Interface chemistry of a minibinder designed against a HigA family antidote

The target was a HigA family antidote protein from Arcicella, or possibly one domain of it. Such proteins form the antitoxin half of bacterial toxin–antitoxin modules.

Target sequence: MEKTFKITENILPANPTHPGMILQDEMKERQLTQKQLSDLLGVSQPLLSEIINQKRRISIEMALKLESILETPAETWLNLQKRYDYVTTYQRNLKLLEKLQLSQQRKKSLLEALA

The site combined two helical stretches of the target with nearby loops. One stretch presented M21 and I22 beside the acidic D25, E26 and E29, while the other ran from T76 to V87 and included L80, K82, R83 and Y86. The loops contributed I11, L12 and P13, among others. Every structure and outcome described here was predicted by computation, and none was measured.

The starting design was a helical minibinder of 69 residues: MLEKMTRVERRYLKKLFDQYRKQLKKKKDSPKVEKVIEAIKFEYELINSIFKKYFPSPDDLVEDIKKGL

Predicted structure:
């Protein structure tokens, strides 16, 4: 099977799921507040809040702490973070490439007019 | 033998499947359906460790997502 990837098309979901959203859902299921979970993880409540609010990545250290406390494998958290990073970076790069392509097209049109 | 899906994995897959099901529903009889299927197969390769535990091939993932249409 060969993967085909075309940088000029945005066919991925427009609103990719950050692992912090999944963590928040898990906290609700377990009836854990941010304060309670941050105390269990040994991290500050603001740091945990940043993850839940999609402002901070889940690090390897955090993934291992989540595994110890929530019993979800660290690899699962890291794979969710990796997917989020890929999709959001890909979408930003598409916007940059579109901008560059338009700049090159304008240059080509000007050169043709001067020939 | 496939491992039992964790609650975190189930929640993630549910959100992902819902997103793709919406795209397929909007594009049901258009040429863009194939592009959505290509995106699902690309996702399979991107999150290999989750999908391969529960879906032996990318086609199995595509079929499971289609079940909600």
């Amino acid at each position: 099977m060969e993967k085909t990837f075309k940088i000029t098309e945005n066919i991925l979901p427009a609103n990719p799921t950050h692992p912090g959203m999944i963590l928040q859902d898990e906290m609700k299921e377990r009836q854990l507040t941010q304060k309670q979970l941050s105390d269990l993880l040994g991290v500050s409540q603001p740091l945990l809040s940043e993850i839940i609010n999609q402002k901070r990545r889940i690090s390897i250290e955090m993934a291992l702490k989540l595994e110890s406390i929530l019993e979800t494998p660290a690899e699962t958290w890291l794979n969710l973070q990796k997917r989020y990073d890929y999709v959001t970076t890909y979408q930003r790069n598409l916007k940059l490439l579109e901008k560059l392509q338009l700049s090159q097209q304008r240059k080509k049109s000007l050169l043709e007019a001067l020939a | 033998m496939l491992e039992k899906m964790t609650r975190v994995e189930r929640r993630y897959l549910k959100k992902l499947f819902d997103q793709y099901r919406k795209q397929l529903k909007k594009k049901k009889d258009s040429p863009k359906v194939e592009k959505v299927i290509e995106a699902i197969k690309f996702e399979y390769e991107l999150i290999n460790s989750i999908f391969k535990k529960y879906f032996p091939s990318p086609d199995d993932l595509v079929e499971d997502i289609k079940k909600g249409l």

Its first helix laid V8 and Y12 against the target's nonpolar residues and directed R7, R11 and K15 toward the acidic ones. Its second helix approached the target's R83 and Y86. Each variant was made from, and compared with, the best design so far, called the template.

V8Y was predicted to impair binding. The binder's valine had nestled among the target's I22, T72, T76 and W77, whereas the tyrosine variant could not be placed on the target with confidence. A large phenolic ring may have been too bulky for that space. The starting design remained the template.

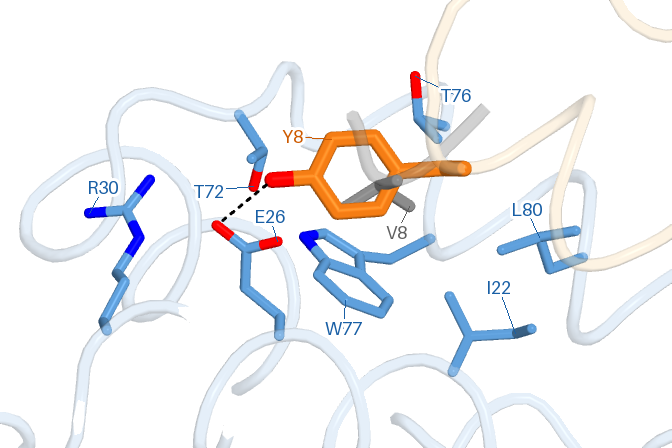
V8Y beside the target's I22, T72, T76 and W77, with the old side chain in gray, the new one in orange and target residues in blue. Only one of the repeated predictions is pictured each time, with dashes for its possible hydrogen bonds; only those that persist from model to model count as bonds in the text.

K15G+Q19N also scored below the template. The binder's K15 had rested on the target's I22 and formed a salt bridge with D25, and its Q19 had touched P13 and hydrogen-bonded to the backbone of the target's N15. Glycine removes the charge and tends to weaken helices, while asparagine has less reach than glutamine. Either could have mattered, as no reliable pose emerged, and both were discarded.

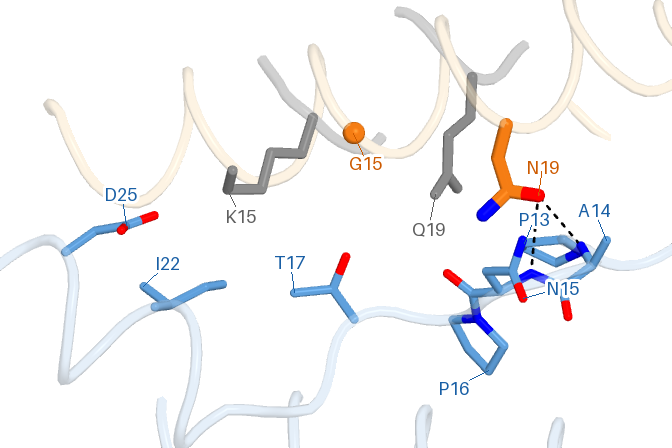
K15G+Q19N near the target's P13, N15, I22 and D25.

T6L+F42R left predicted affinity about unchanged and was not adopted. Binder position 6 stayed at the margin of the interface, and R42 found no lasting partner in place of the phenylalanine's contact with the target's Y86. The pose shifted, so that the binder's M1 and K4 met the target around E67, E71 and P73, while its Y12 and E43 lost their polar bonds to R83. These gains and losses may have offset each other.

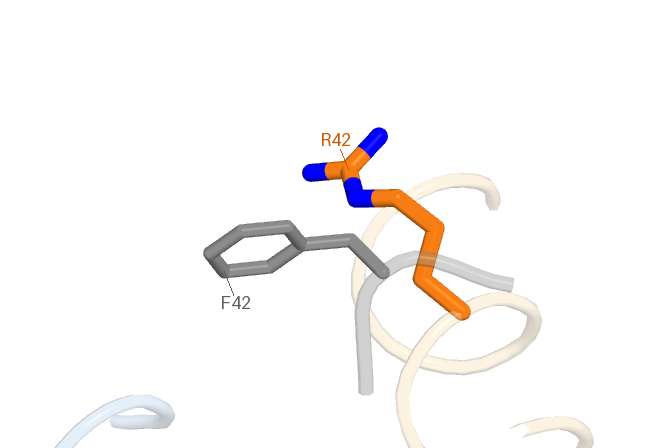
F42R, with the old binder laid onto the new pose and no target residue near enough to be drawn.

L16D scored level with the template. The binder's leucine had only grazed the target's R83. In a shifted pose, the aspartate formed a salt bridge with R83, touched P13 and hydrogen-bonded to the side chain and backbone of T17. The cost of stripping water from a carboxylate may have cancelled the value of these bonds, and the mutation was not kept.

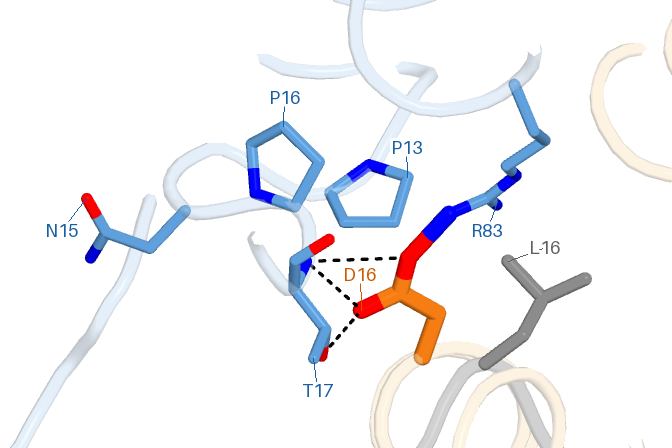
L16D near the target's P13, T17 and R83, with the old binder laid onto the new pose.

L46Q was predicted to improve binding. The binder's leucine had lain against the target's R83 and Y86, yet the glutamine made no persistent contact, and the hydrogen bond from the binder's Y12 to R83 also disappeared. The contacts did not explain the gain. This variant became the template.

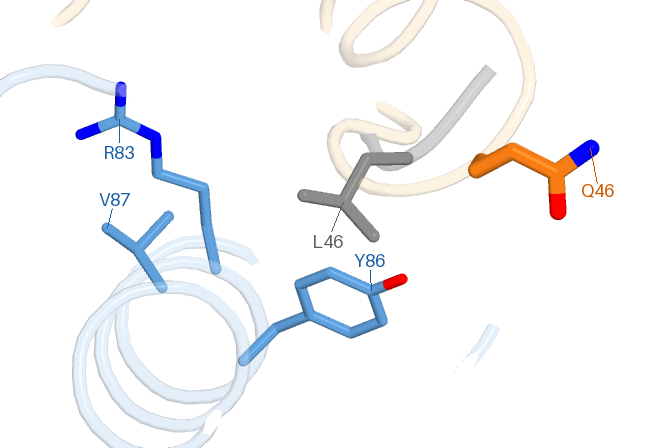
L46Q beside the target's R83, Y86 and V87.

With L16V+I47F, predicted affinity rose again. The binder's V16 settled against the target's R83, which leucine had only brushed, and F47 kept the isoleucine's contacts with the target's L12, R83 and Y86 while extending to V87. The binder's Y12 regained its hydrogen bond to R83, although its S49 lost one to N79. Fuller nonpolar coverage around the arginine was a plausible cause, but neither mutation was tested alone. Both were carried forward.

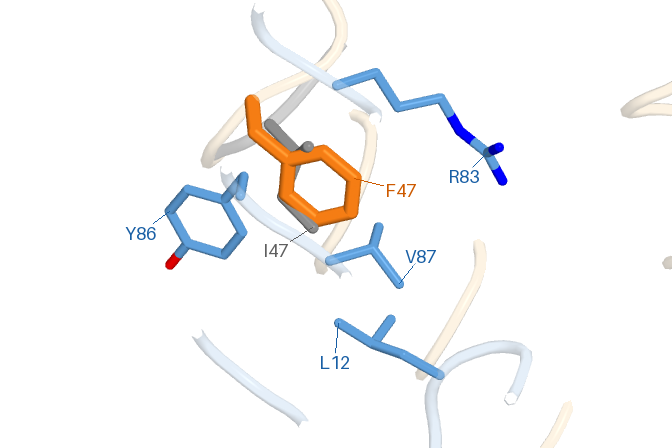
I47F among the target's L12, R83, Y86 and V87.

Y20N+E38M scored far below the new template and was rejected. The binder's Y20 had made only glancing contact with the target's L12, P13 and R83, and its E38 had no regular partner, so direct contacts hardly accounted for the failure to obtain a credible pose. The tyrosine may have supported the binder's own fold, but this remained a conjecture.

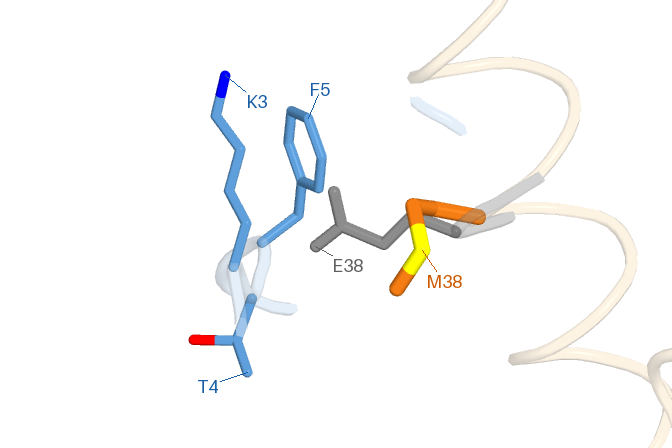
E38M near the target's K3, T4 and F5.

Y12F was predicted to stabilize the complex and was incorporated into the template. The binder's ring stayed against the target's I22, L80 and R83, giving up only the hydrogen bond to R83. Because this mutation removed just a hydroxyl group, it suggested that the largely nonpolar surroundings suited a plain aromatic ring, and that the hydrogen bond had not repaid the cost of burying a polar group.

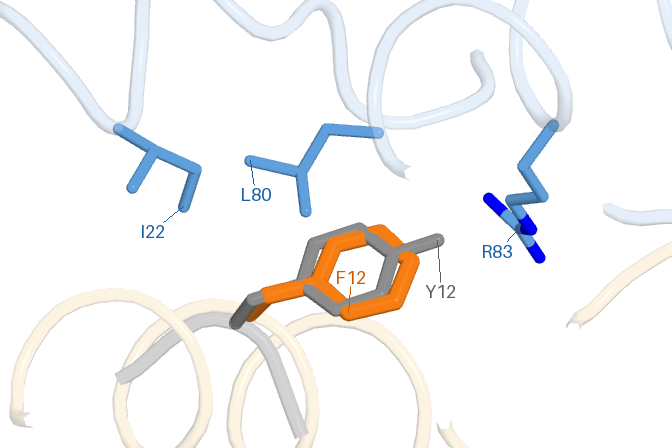
Y12F against the target's I22, L80 and R83.

V8F+F12H was predicted to bind much more weakly. The binder's F8 retained the valine's neighbors and added the target's P73, but H12 held only L80, losing I22 and R83. The binder's E9, K15 and V16 lost contact with the target's T76, M21 and R83, respectively, despite new contacts elsewhere with K82 and R83. Bulk at position 8, polarity at position 12 or both may have unseated the first helix. The template was unchanged.

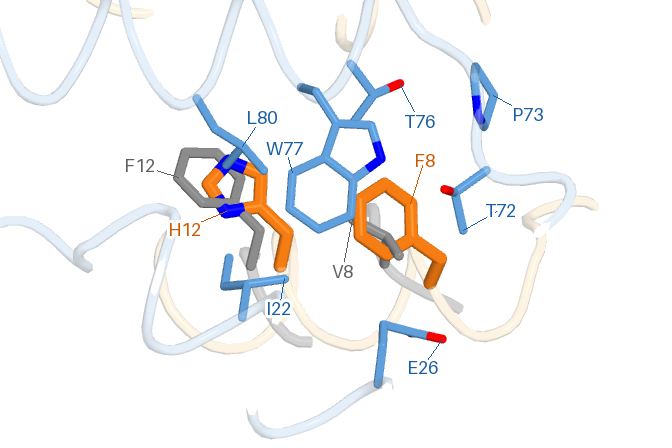
V8F+F12H near the target's I22, P73, T76, W77 and L80.

For R7Y+K15W, predicted affinity fell sharply and the binder's placement became uncertain. Its R7 and K15 had formed salt bridges with the target's E26 and D25, and K15 had also lain along M21 and I22. Aromatic residues could supply neither charge, so the pair probably matched this acidic surface poorly, although their separate effects were unknown. Neither was retained.

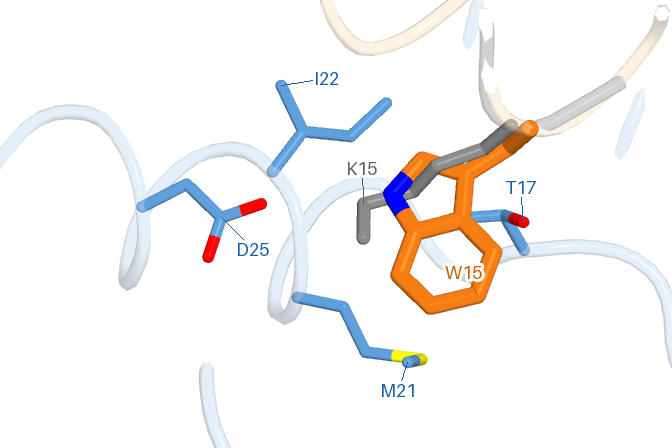
K15W near the target's T17, M21, I22 and D25.

F12Q+E38D was predicted to impair binding severely and was set aside. Like histidine before it, the binder's Q12 touched only the target's L80, and the contacts of the binder's E9 with T76 and K15 with M21 were again lost. Its D38 gained a salt bridge to the target's K3, which did not rescue the variant. The recurring pattern pointed toward the loss of F12, though neither replacement had been made alone.

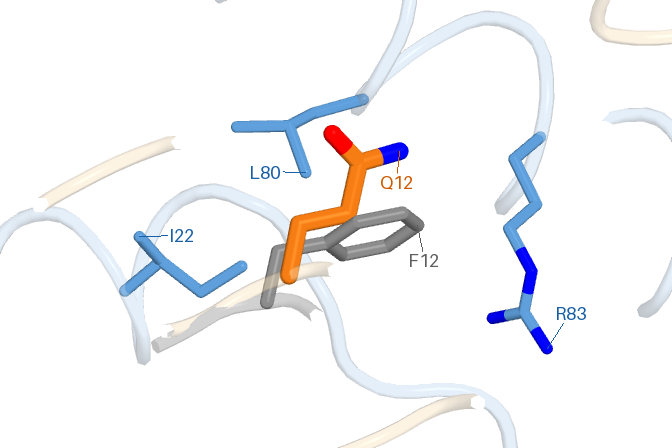
F12Q beside the target's I22, L80 and R83.

Q23M+S49E scored above the template and replaced it. At binder position 23, a hydrogen bond to the backbone of the target's I11 gave way to nonpolar contact between methionine and P13. At binder position 49, serine had scarcely reached the target's N79 and K82, whereas the longer glutamate lay against N79 and formed a salt bridge with K82. Both changes suited their surroundings chemically, and the gain could not be assigned to either one.

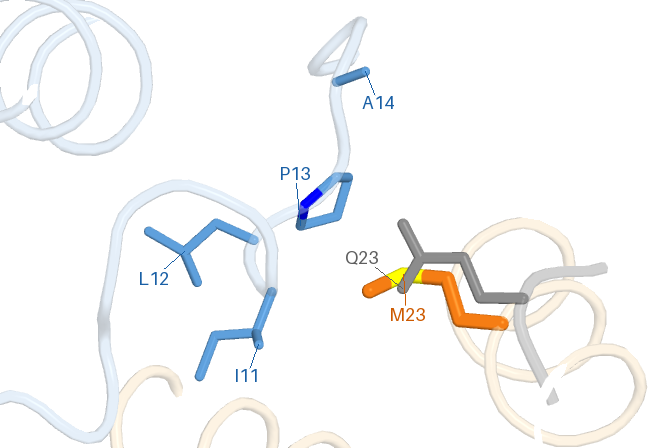
Q23M beside the target's I11, L12, P13 and A14.

F42L had no clear effect on predicted binding and was not kept. The binder's phenylalanine had contacted the target's I7 and Y86, while leucine only skimmed I11, L12 and Y86. The binder's E38 and Q46 gained contacts with the target's I11 and Y86, respectively, perhaps in compensation. Together with the earlier arginine variant, this suggested that the ring was dispensable.

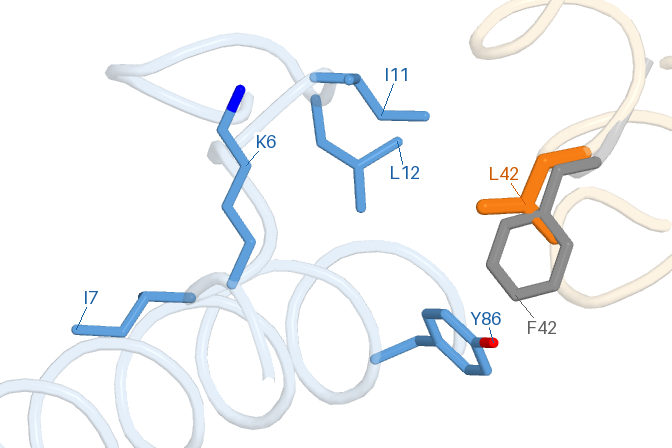
F42L near the target's I7, I11, L12 and Y86.

R7E+E43L was predicted to destabilize the complex greatly, and no dependable pose was found. The binder's R7 had paired with the target's E26, and its E43 with the target's R83. Glutamate at position 7 would face the like charges of E26 and E29, an effect that the nearby R30 might only partly offset, and leucine could not form a salt bridge. Either change could have caused the decline, and both were dropped.

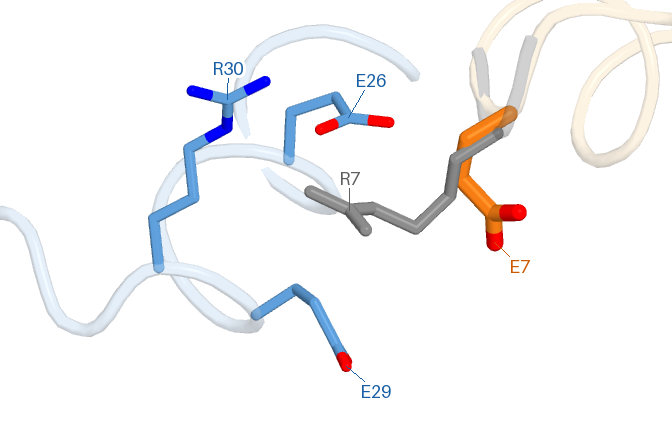
R7E facing the target's E26, E29 and R30.

K15R scored about the same as the template, which was retained. The binder's arginine preserved the salt bridge to the target's D25 and the contact with M21, while exchanging I22 for T17. Since glycine and tryptophan had both appeared in poorer variants, a long, positively charged side chain seemed to be what suited this position.

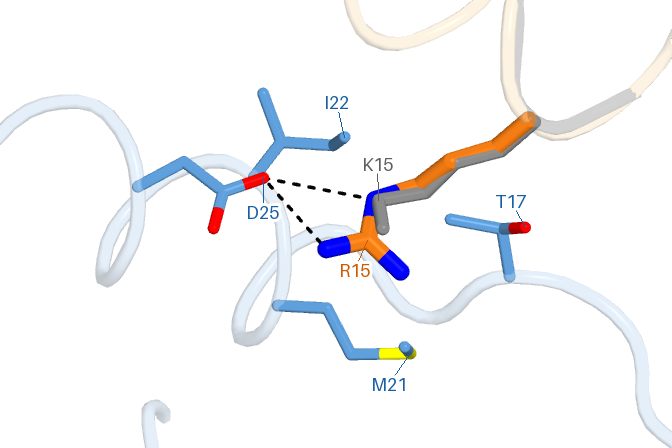
K15R near the target's T17, M21, I22 and D25.

K41E made no appreciable difference to predicted affinity and was not adopted. Neither side chain at this binder position engaged the target consistently, which probably explained why reversing the charge was tolerated.

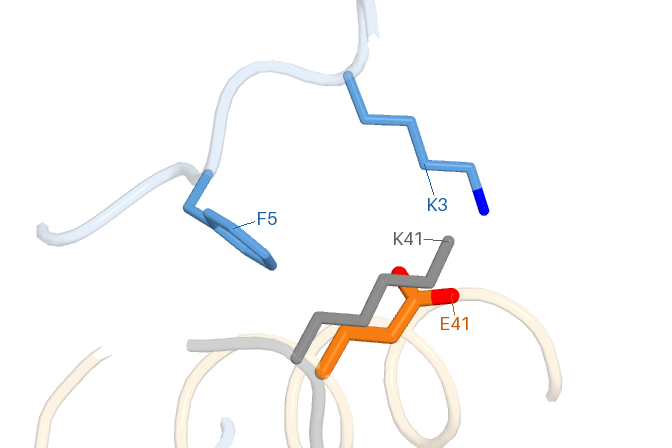
K41E, shown with the target's K3 and F5.

The best design overall therefore carried Y12F+L16V+Q23M+L46Q+I47F+S49E. It scored far above the starting design, and its interface was predicted with confidence.

Final sequence: MLEKMTRVERRFLKKVFDQYRKMLKKKKDSPKVEKVIEAIKFEYEQFNEIFKKYFPSPDDLVEDIKKGL

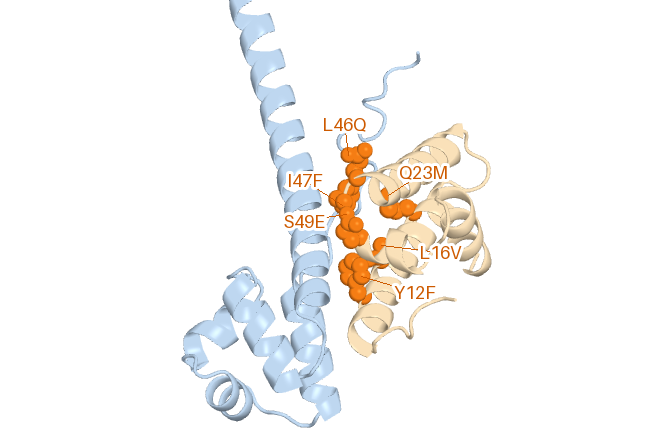
The whole final complex, with the target in pale blue, the binder in pale orange and the side chains that differ from the start as orange spheres.

Taken together, the predictions favored a binder with a nonpolar center and complementary charges around it. At the center, they favored a compact valine at binder position 8, among the target's I22, T72, T76 and W77, and phenylalanine at position 12, against L80 and R83. The target's acidic D25, E26 and E29 were matched by the binder's R7, R11 and either lysine or arginine at position 15, while the target's R83 and K82 were matched by glutamates at binder positions 43 and 49. The best design also covered the target's R83 with V16 and F47, and met its P13 with Q19, Y20 and M23, although these preferences rested on paired mutations. Glutamine was preferred to leucine at binder position 46 for reasons that remained unclear, and positions 41 and 42 appeared tolerant.

The predictions argued against aromatic bulk at binder position 8, polar side chains at position 12, replacing Y20 with a small polar residue, and removing or reversing the charges at positions 7, 15 and 43, again largely on the evidence of paired mutations. Additional hydrogen bonds and salt bridges did not by themselves guarantee tighter predicted binding.